Student: The target is a GIY-YIG domain-containing protein from the Bacteroidota/Chlorobiota group: MFYVYIIFSESLNIYYKGFSTNIETRLIYHNSGKSPYTSKANDWELLYYLSHETKREALIEEKRLKKLNRTSIENLISKFNK

The starting antibody Fv, numbered sequentially along each chain, is: VH: QVQLQESGPGLVKPSQTLSLTCSFSGFPVSRRLIFFGWIRQPSGKGLEWLAHILRERDKFYNPSLKSRLTISKDTSKNQVSLKITSVTAADTAVYFCAHYNINALYFDYWGQGTLVTVSS VL: DIQMTQSTSSLSASVGDRVTITCRASQSVGIYLNWYQQKPGKAVKLLIYNADKLQSGVPSRFSGSGSGTDYTLTISSLQQEDFATYFCQQTEDNPSTFGQGTKLEIK

Here is the predicted structure of the unmutated complex.
Amino acid sequence: MFYVYIIFSESLNIYYKGFSTNIETRLIYHNSGKSPYTSKANDWELLYYLSHETKREALIEEKRLKKLNRTSIENLISKFNK
Amino acid sequence: QVQLQESGPGLVKPSQTLSLTCSFSGFPVSRRLIFFGWIRQPSGKGLEWLAHILRERDKFYNPSLKSRLTISKDTSKNQVSLKITSVTAADTAVYFCAHYNINALYFDYWGQGTLVTVSS
Amino acid sequence: DIQMTQSTSSLSASVGDRVTITCRASQSVGIYLNWYQQKPGKAVKLLIYNADKLQSGVPSRFSGSGSGTDYTLTISSLQQEDFATYFCQQTEDNPSTFGQGTKLEIK
């Protein structure tokens, strides 16, 4: 399985969009301070993810999420949690 | 207030399939980031993680038991289920369901457990 | 698999004592170490997550410390309600594994 996800840091007020083959290991990595981009915080919270059977599908979706503005990201998360 | 309640058969004969259900409440009905796991404890022994489930198709199993375990979640019924095939006396334990927090990888809300005895 | 060892299976103490329970991992687990409390007939309770973070609603007399392979749970002044079994859990690697437990009994 290939995971596309959105995490949020309340302290930084930033959404981060990522891709991983192991979402749990990736969340550990983000909150451990080892990731260059996300190491500025340790309060990352998973707000959205989808799993895909192929890497191609996941990478297409990640690229799409990375182009979304903040309002669109927030609408996506709200719809996903409804 | 979050609540979890395990339900099981109490007694199961060897070689049969053990089926467990966990009913959960106190979460928003539409919430999709409600995750669960199953942990068991044989009498007088430690805790053993069996499986956890994120969304309905995102399932994780203890490798030593994977061939016998099936976890499932039905959010429309507020239920999580576990099946263990081909049970033996070694599967006699108290079975707990628990809410799984993926952001810090812990189990924060547990049921009180249900005893399952495997005996002829 | 990462083995979690609690070297003491049973510990006797009196109300008011400072109690330390230890847990050793067979390899480094970083911050991904949790502590739980179990009492007969009660739901298991999370005490500490991420090695040293106190769960909401847990009394401040509980604290966690450690890194790498060696971790401790400390109860600064033992209360009557603290007599229970305590488990550590690592979540650094799959499968997640627990220590065997340390039963804290009245002296």
């Amino acid at each position: 399985m290939f995971y596309v996800y959105i995490i949020f840091s309340e302290s930084l007020n930033i959404y981060y969009k990522g891709f991983s083959t192991n979402i749990e290991t990736r969340l550990i990595y983000h909150n451990s301070g080892k990731s260059p981009y996300t190491s500025k915080a340790n309060d990352w919270e998973l707000l959205y993810y989808l799993s895909h059977e192929t890497k191609r599908e996941a990478l297409i979706e990640e690229k799409r999420l990375k182009k979304l503005n903040r309002t669109s990201i927030e609408n996506l998360i709200s719809k996903f949690n409804k | 207030q979050v609540q979890l309640q395990e339900s099981g058969p109490g007694l199961v004969k060897p070689s049969q399939t053990l089926s467990l259900t966990c009913s959960f409440s106190g979460f928003p009905v539409s919430r999709r980031l409600i995750f669960f796991g199953w942990i068991r404890q044989p009498s007088g022994k430690g805790l053993e993680w069996l499986a956890h489930i994120l969304r309905e198709r995102d399932k994780f199993y203890n490798p030593s038991l994977k061939s016998r375990l099936t976890i499932s979640k039905d959010t429309s019924k507020n239920q999580v289920s576990l099946k263990i095939t081909s049970v033996t006396a070694a599967d006699t334990a108290v079975y707990f369901c628990a809410h799984y927090n993926i952001n810090a990888l812990y189990f924060d809300y547990w049921g009180q457990g249900t005893l399952v005895t495997v005996s002829s | 698999d990462i083995q979690m060892t609690q070297s003491t299976s049973s510990l006797s103490a009196s109300v008011g004592d400072r109690v330390t329970i230890t847990c050793r991992a067979s390899q480094s687990v970083g911050i991904y170490l949790n502590w739980y409390q179990q009492k007969p007939g009660k739901a298991v309770k999370l005490l500490i997550y991420n090695a040293d973070k106190l769960q909401s609603g847990v009394p401040s007399r509980f604290s966690g410390s450690g890194s790498g392979t060696d971790y401790t749970l400390t109860i600064s002044s033992l209360q009557q309600e603290d007599f229970a079994t305590y488990f550590c859990q690592q979540t650094e690697d799959n499968p997640s594994t627990f220590g065997q437990g340390t039963k804290l009994e009245i002296k």

Tutor: Every structure and outcome here comes from computational prediction of the interface, and none is measured.

Student: The first mutant combines H:p.Phe60Leu in the heavy chain's CDR-H2 with L:p.Tyr32His in the light chain's CDR-L1. H:Phe60 grazes target Tyr3 and Glu24, while L:Tyr32 rests against target Ile28 and hydrogen-bonds to its backbone. Is affinity likely to rise or fall?

Tutor: Likely neither; predicted affinity holds, and the start remains the current lead. H:Leu60 has no stable contact, and L:His32 meets Ile28 without the hydrogen bond. Elsewhere, two bonds to target Ser51 go, while H:Arg57 gains a salt bridge to target Glu53 and some packing is added. These changes may offset each other.

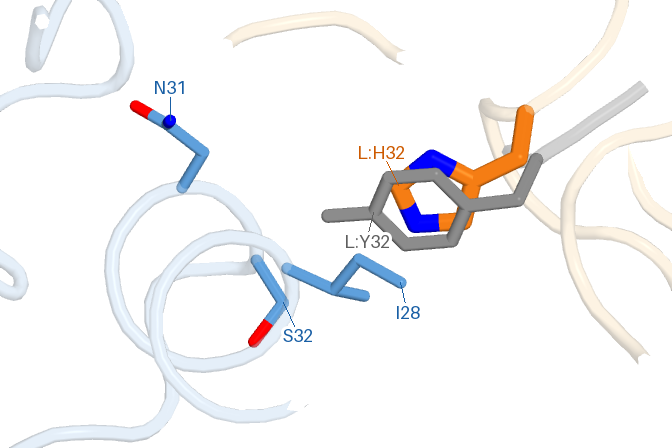
L:p.Tyr32His is shown with the old side chain in gray, the new one in orange, and target Ile28, Asn31 and Ser32 in blue. Here and below, any dashes link polar atoms that lie close in one sampled model; only those that persist from model to model count as bonds in the text.

Student: Imagine a mutant differing only by H:p.Asp58Tyr and L:p.Tyr32Met. H:Asp58 in CDR-H2 hydrogen-bonds to target Tyr49 and Ser51, and L:Tyr32 contacts target Ile28. How would affinity compare?

Tutor: Predicted affinity is far lower, so neither is kept. No reliable bound arrangement emerges, leaving no new contacts to read. A bulky ring may not fit where the small aspartate accepts hydrogen bonds, but the methionine could also contribute.

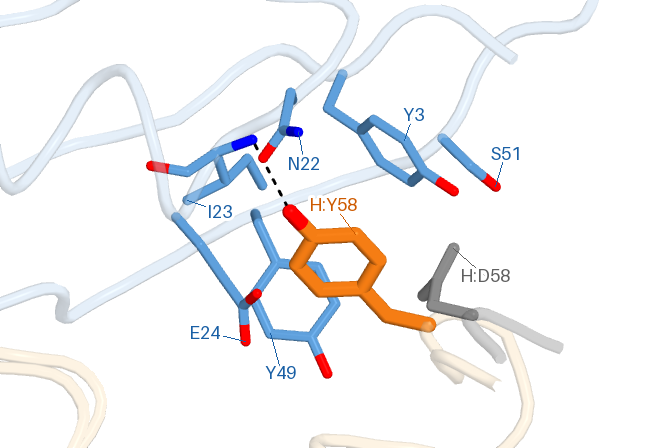
H:p.Asp58Tyr is shown with target residues including Tyr3, Tyr49 and Ser51.

Student: Suppose H:p.Leu105Trp is introduced in CDR-H3, where the leucine lies against target Glu24 and Ile28. What happens to binding?

Tutor: It is predicted to weaken greatly, and the leucine stays. The complex cannot be modelled with confidence. Tryptophan's double ring is plausibly too large for the space against this target helix.

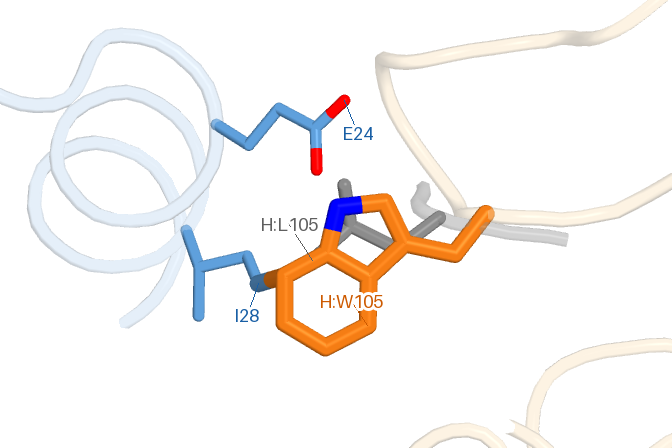
H:p.Leu105Trp is shown beside target Glu24 and Ile28.

Student: Take H:p.Arg32Asn with H:p.Ala104Arg. H:Arg32 in CDR-H1 leans on target Phe80 and hydrogen-bonds to its backbone, while H:Ala104 in CDR-H3 has no lasting contact. Should we expect improvement?

Tutor: Yes, improvement is expected, and this mutant becomes the current lead. H:Asn32 preserves both Phe80 interactions, H:Arg104 forms a salt bridge with target Glu45, and H:Ser30 picks up packing against target Asn81. The new charge pair is an appealing explanation, though neither substitution is tested alone.

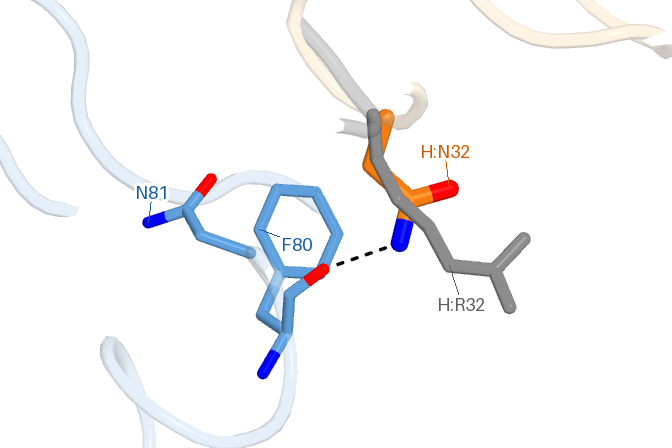
H:p.Arg32Asn is shown beside target Phe80 and Asn81.

Student: In that lead, H:Ser30 of CDR-H1 touches target Asn81 and hydrogen-bonds to its backbone and side chain, while L:Tyr32 simply rests on target Ile28. Does H:p.Ser30Tyr with L:p.Tyr32Trp represent an improvement?

Tutor: No; predicted binding is neither better nor worse, so the lead stands. H:Tyr30 lies against target Asn81 and Lys82 without the serine's bonds. L:Trp32 covers target Ile28 and Asn31 and hydrogen-bonds to target Ser32. The added contact may only repay the polar interactions given up.

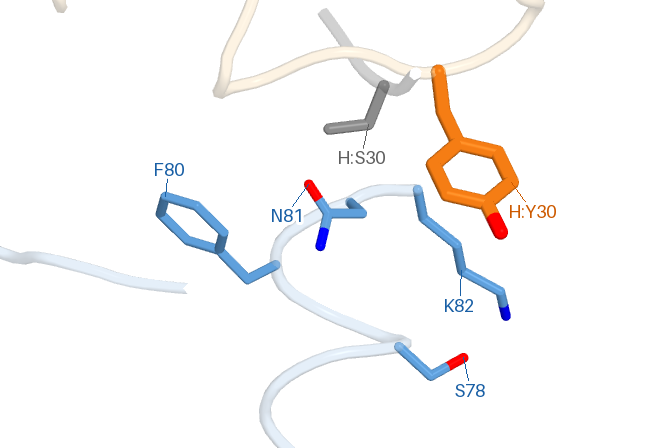
H:p.Ser30Tyr is shown with target Ser78, Phe80, Asn81 and Lys82.

Student: How would you rate H:p.Leu105Tyr with L:p.Tyr32Leu? Both existing residues touch target Ile28, and H:Leu105 also meets target Glu24.

Tutor: Most likely neutral, by the predictions, and the pair is not carried forward. Both positions keep their packing, and H:Tyr105 adds a hydrogen bond to the Glu24 backbone. An aromatic ring can therefore fit at H:105, at least beside L:Leu32, which suggests that tryptophan's difficulty lies in its particular size or shape.

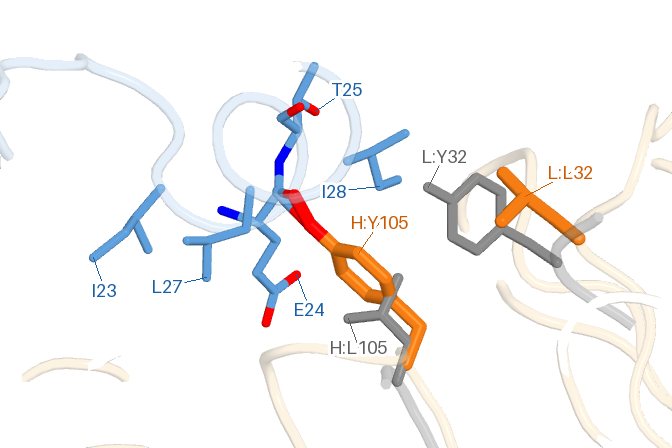
H:p.Leu105Tyr and L:p.Tyr32Leu are shown with target residues including Glu24, Leu27 and Ile28.

Student: Consider H:p.Arg55Val with H:p.Asn103Tyr. H:Arg55 in CDR-H2 contacts target Tyr49 and Phe80, with hydrogen bonds to Tyr49 involving each residue's backbone. H:Asn103 in CDR-H3 touches target Glu45 and Leu46 and bonds to the Leu46 backbone. Is this mutant likely to gain or lose affinity?

Tutor: It is predicted to lose a great deal, so the lead is unchanged. The binder's placement is too uncertain to describe contacts. Both old residues hydrogen-bond to the backbone of a target strand, and either a branched valine or a bulky tyrosine might disrupt that fit.

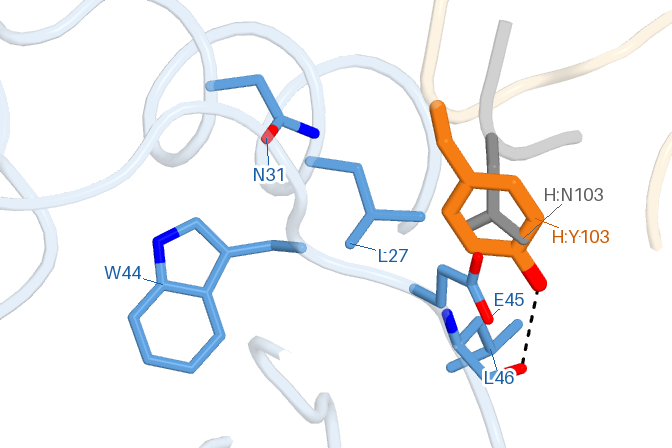
H:p.Asn103Tyr is shown with target residues including Trp44, Glu45 and Leu46.

Student: Imagine only H:p.Phe35Leu, in CDR-H1, where the phenylalanine sits against target Tyr49. How does affinity compare with the current lead?

Tutor: Computed affinity is lower, and phenylalanine is retained. H:Leu35 makes no consistent contact. H:Arg55 also loses its backbone-mediated bonds with Tyr49 and its packing against target Phe80, although a different bond to Tyr49 and a few other contacts appear. The aromatic ring probably supports Tyr49 in a position that suits the surrounding binder residues.

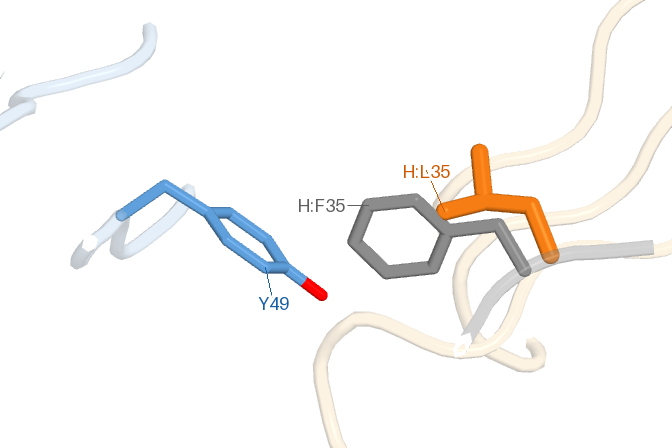
H:p.Phe35Leu is shown beside target Tyr49.

Student: Suppose we introduce H:p.Ser30Arg and L:p.Asp93Asn. H:Ser30 has its packing and hydrogen bonds with target Asn81, while L:Asp93 in CDR-L3 has no regular partner on the target. What happens?

Tutor: Binding is predicted to improve, and both enter the current lead. H:Arg30 touches Asn81 without those hydrogen bonds, and L:Asn93 still has no partner, so the contacts do not explain the gain. Both substitutions make the binder more positive, which might suit the glutamates at this site.

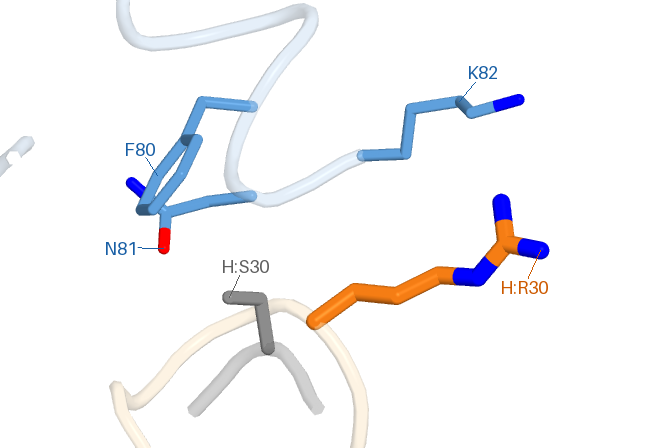
H:p.Ser30Arg is shown with target Phe80, Asn81 and Lys82.

Student: If we introduce L:p.Tyr32Thr alone, replacing the ring that rests on target Ile28, should we expect improvement?

Tutor: Yes, a large improvement is expected, making this the current lead. L:Thr32 still contacts Ile28, and L:Ile31 joins it. H:Arg104 now lies against target Asn31, and H:Arg30 forms a salt bridge with target Glu45. A compact side chain may let the surrounding loops settle more favorably. The larger histidine, methionine, tryptophan and leucine bring no such gain, though each comes with a second substitution.

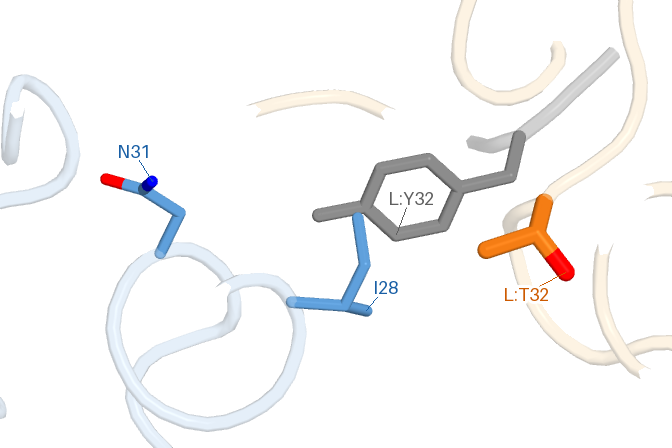
L:p.Tyr32Thr is shown beside target Ile28 and Asn31.

Student: Does H:p.Lys59Gln represent an improvement? This CDR-H2 lysine has no persistent contact with the target.

Tutor: No; modelled binding is about the same, and lysine stays. H:Gln59 does not engage the target either. H:Arg31 trades contact with target Lys82 for a bond between its backbone and that of target Asn81, and L:Ile31 leaves target Ile28. Position H:59 seems too peripheral to matter much.

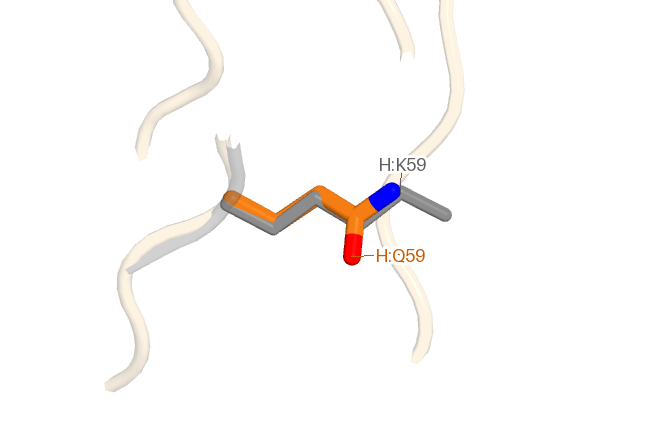
H:p.Lys59Gln is shown with no target residue near enough to draw.

Student: Rate H:p.Arg30Tyr with H:p.Asn103Ser. H:Arg30 pairs with target Glu45 and touches target Asn81, while H:Asn103 touches Glu45 and bonds to the backbone of target Leu46.

Tutor: Most likely harmful to predicted binding, so neither is adopted. H:Tyr30 keeps the Asn81 contact but cannot form the salt bridge, and H:Arg104 leaves target Asn31. H:Ser103 preserves the asparagine's contacts and adds hydrogen bonds to Asn31 and Glu45. Losing the charge pair may outweigh those additions, although the two substitutions cannot be separated.

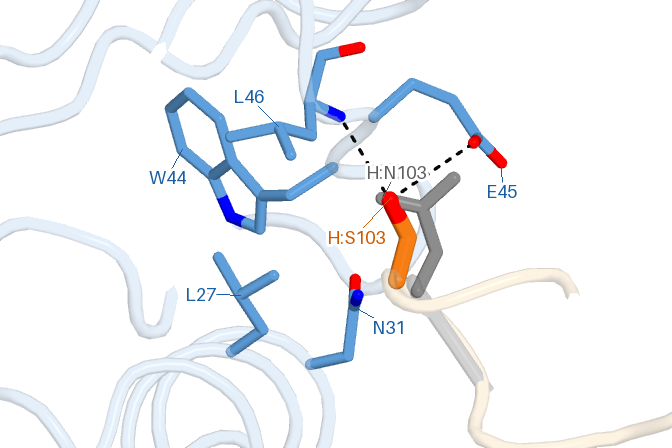
H:p.Asn103Ser is shown with target residues including Asn31, Glu45 and Leu46.

Student: In CDR-H1, H:Arg31 lies against target Lys82, and H:Asn32 touches target Phe80 and bonds to its backbone. Is H:p.Arg31Lys with H:p.Asn32Asp likely to gain or lose affinity?

Tutor: A loss is predicted, and the lead holds. H:Lys31 only brushes target Asn81, H:Asp32 meets Phe80 without the hydrogen bond, and H:Arg30 loses its bridge to target Glu45. Arginine and asparagine can both donate a hydrogen bond to a backbone carbonyl, whereas a charged aspartate side chain cannot. That may explain the decline, but the lysine could share responsibility.

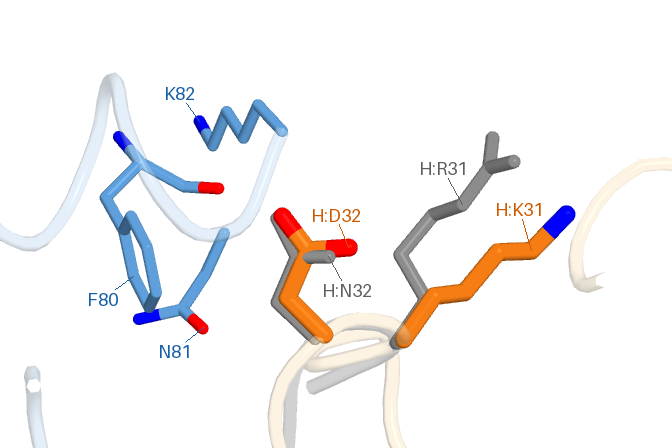
H:p.Asn32Asp and H:p.Arg31Lys are shown with target Phe80, Asn81 and Lys82.

Student: Imagine H:p.Val29Leu with H:p.Arg55Gln. H:Val29 in CDR-H1 skims target Asn81, and H:Arg55 hydrogen-bonds with target Tyr49 while lying against it and target Phe80. How would affinity compare?

Tutor: Predicted affinity is comparable, so the lead stays. H:Leu29 remains at the margin, H:Gln55 reproduces the arginine's contacts, and H:Arg30 adds contact with target Leu47. A long polar side chain therefore seems sufficient at H:55, even without a charge.

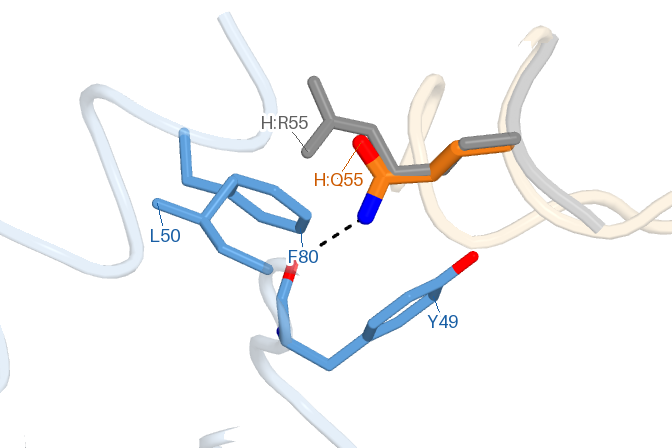
H:p.Arg55Gln is shown with target Tyr49, Leu50 and Phe80.

Student: Suppose H:p.Val29Leu is introduced by itself, at that glancing contact with target Asn81. What happens to binding?

Tutor: Little change is predicted, and valine stays. Leucine also only grazes Asn81, so its extra carbon appears to add nothing. This makes it less likely that leucine masks a cost of H:p.Arg55Gln in the paired mutant.

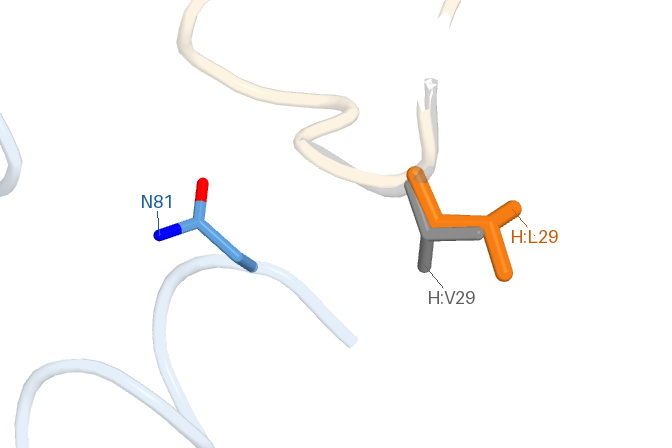
H:p.Val29Leu is shown beside target Asn81.

Student: Which design ranks highest overall?

Tutor: The one carrying H:p.Ser30Arg, H:p.Arg32Asn, H:p.Ala104Arg, L:p.Tyr32Thr and L:p.Asp93Asn. Its interface is modelled with confidence, and it is predicted to bind far better than the start. Its sequence is: VH: QVQLQESGPGLVKPSQTLSLTCSFSGFPVRRNLIFFGWIRQPSGKGLEWLAHILRERDKFYNPSLKSRLTISKDTSKNQVSLKITSVTAADTAVYFCAHYNINRLYFDYWGQGTLVTVSS VL: DIQMTQSTSSLSASVGDRVTITCRASQSVGITLNWYQQKPGKAVKLLIYNADKLQSGVPSRFSGSGSGTDYTLTISSLQQEDFATYFCQQTENNPSTFGQGTKLEIK

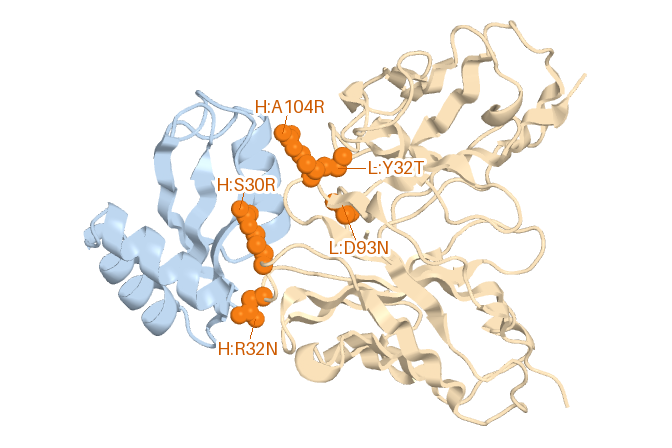
The whole final complex is shown with the target in pale blue, the binder in pale orange, and side chains that differ from the start as orange spheres.

Student: What does this target want from a binder?

Tutor: The predictions favor a close fit along the target strand from Glu45 to Ser51. Around target Tyr49, that means an aromatic ring at H:35, a long polar arginine or glutamine at H:55, and probably a small hydrogen-bond acceptor such as H:Asp58. H:Leu33 and H:Ile102 provide hydrophobic cover for target Leu46, while a small polar residue at H:103 bonds to its backbone.

On the helix bearing target Glu24 and Ile28, the favored design keeps hydrogen bonds from H:His52 and H:Tyr100 to Glu24, and leucine at H:105, where tyrosine also appears tolerable. Compact threonine at L:32 gives the clearest predicted gain from a single substitution.

The predictions also favor a hydrogen-bond donor at H:32 for the backbone of target Phe80, and arginines at H:30 and H:104, although this evidence comes from paired substitutions. In the final model, H:Arg30 holds the salt bridge to target Glu45, while H:Arg104 meets target Asn31 and the backbone of target Asn42.

They argue against tryptophan at H:105 and leucine at H:35. With less certainty, because each comes in a pair, they also disfavor tyrosine at H:58 or H:103, valine at H:55, aspartate at H:32, and giving up the charge at H:30.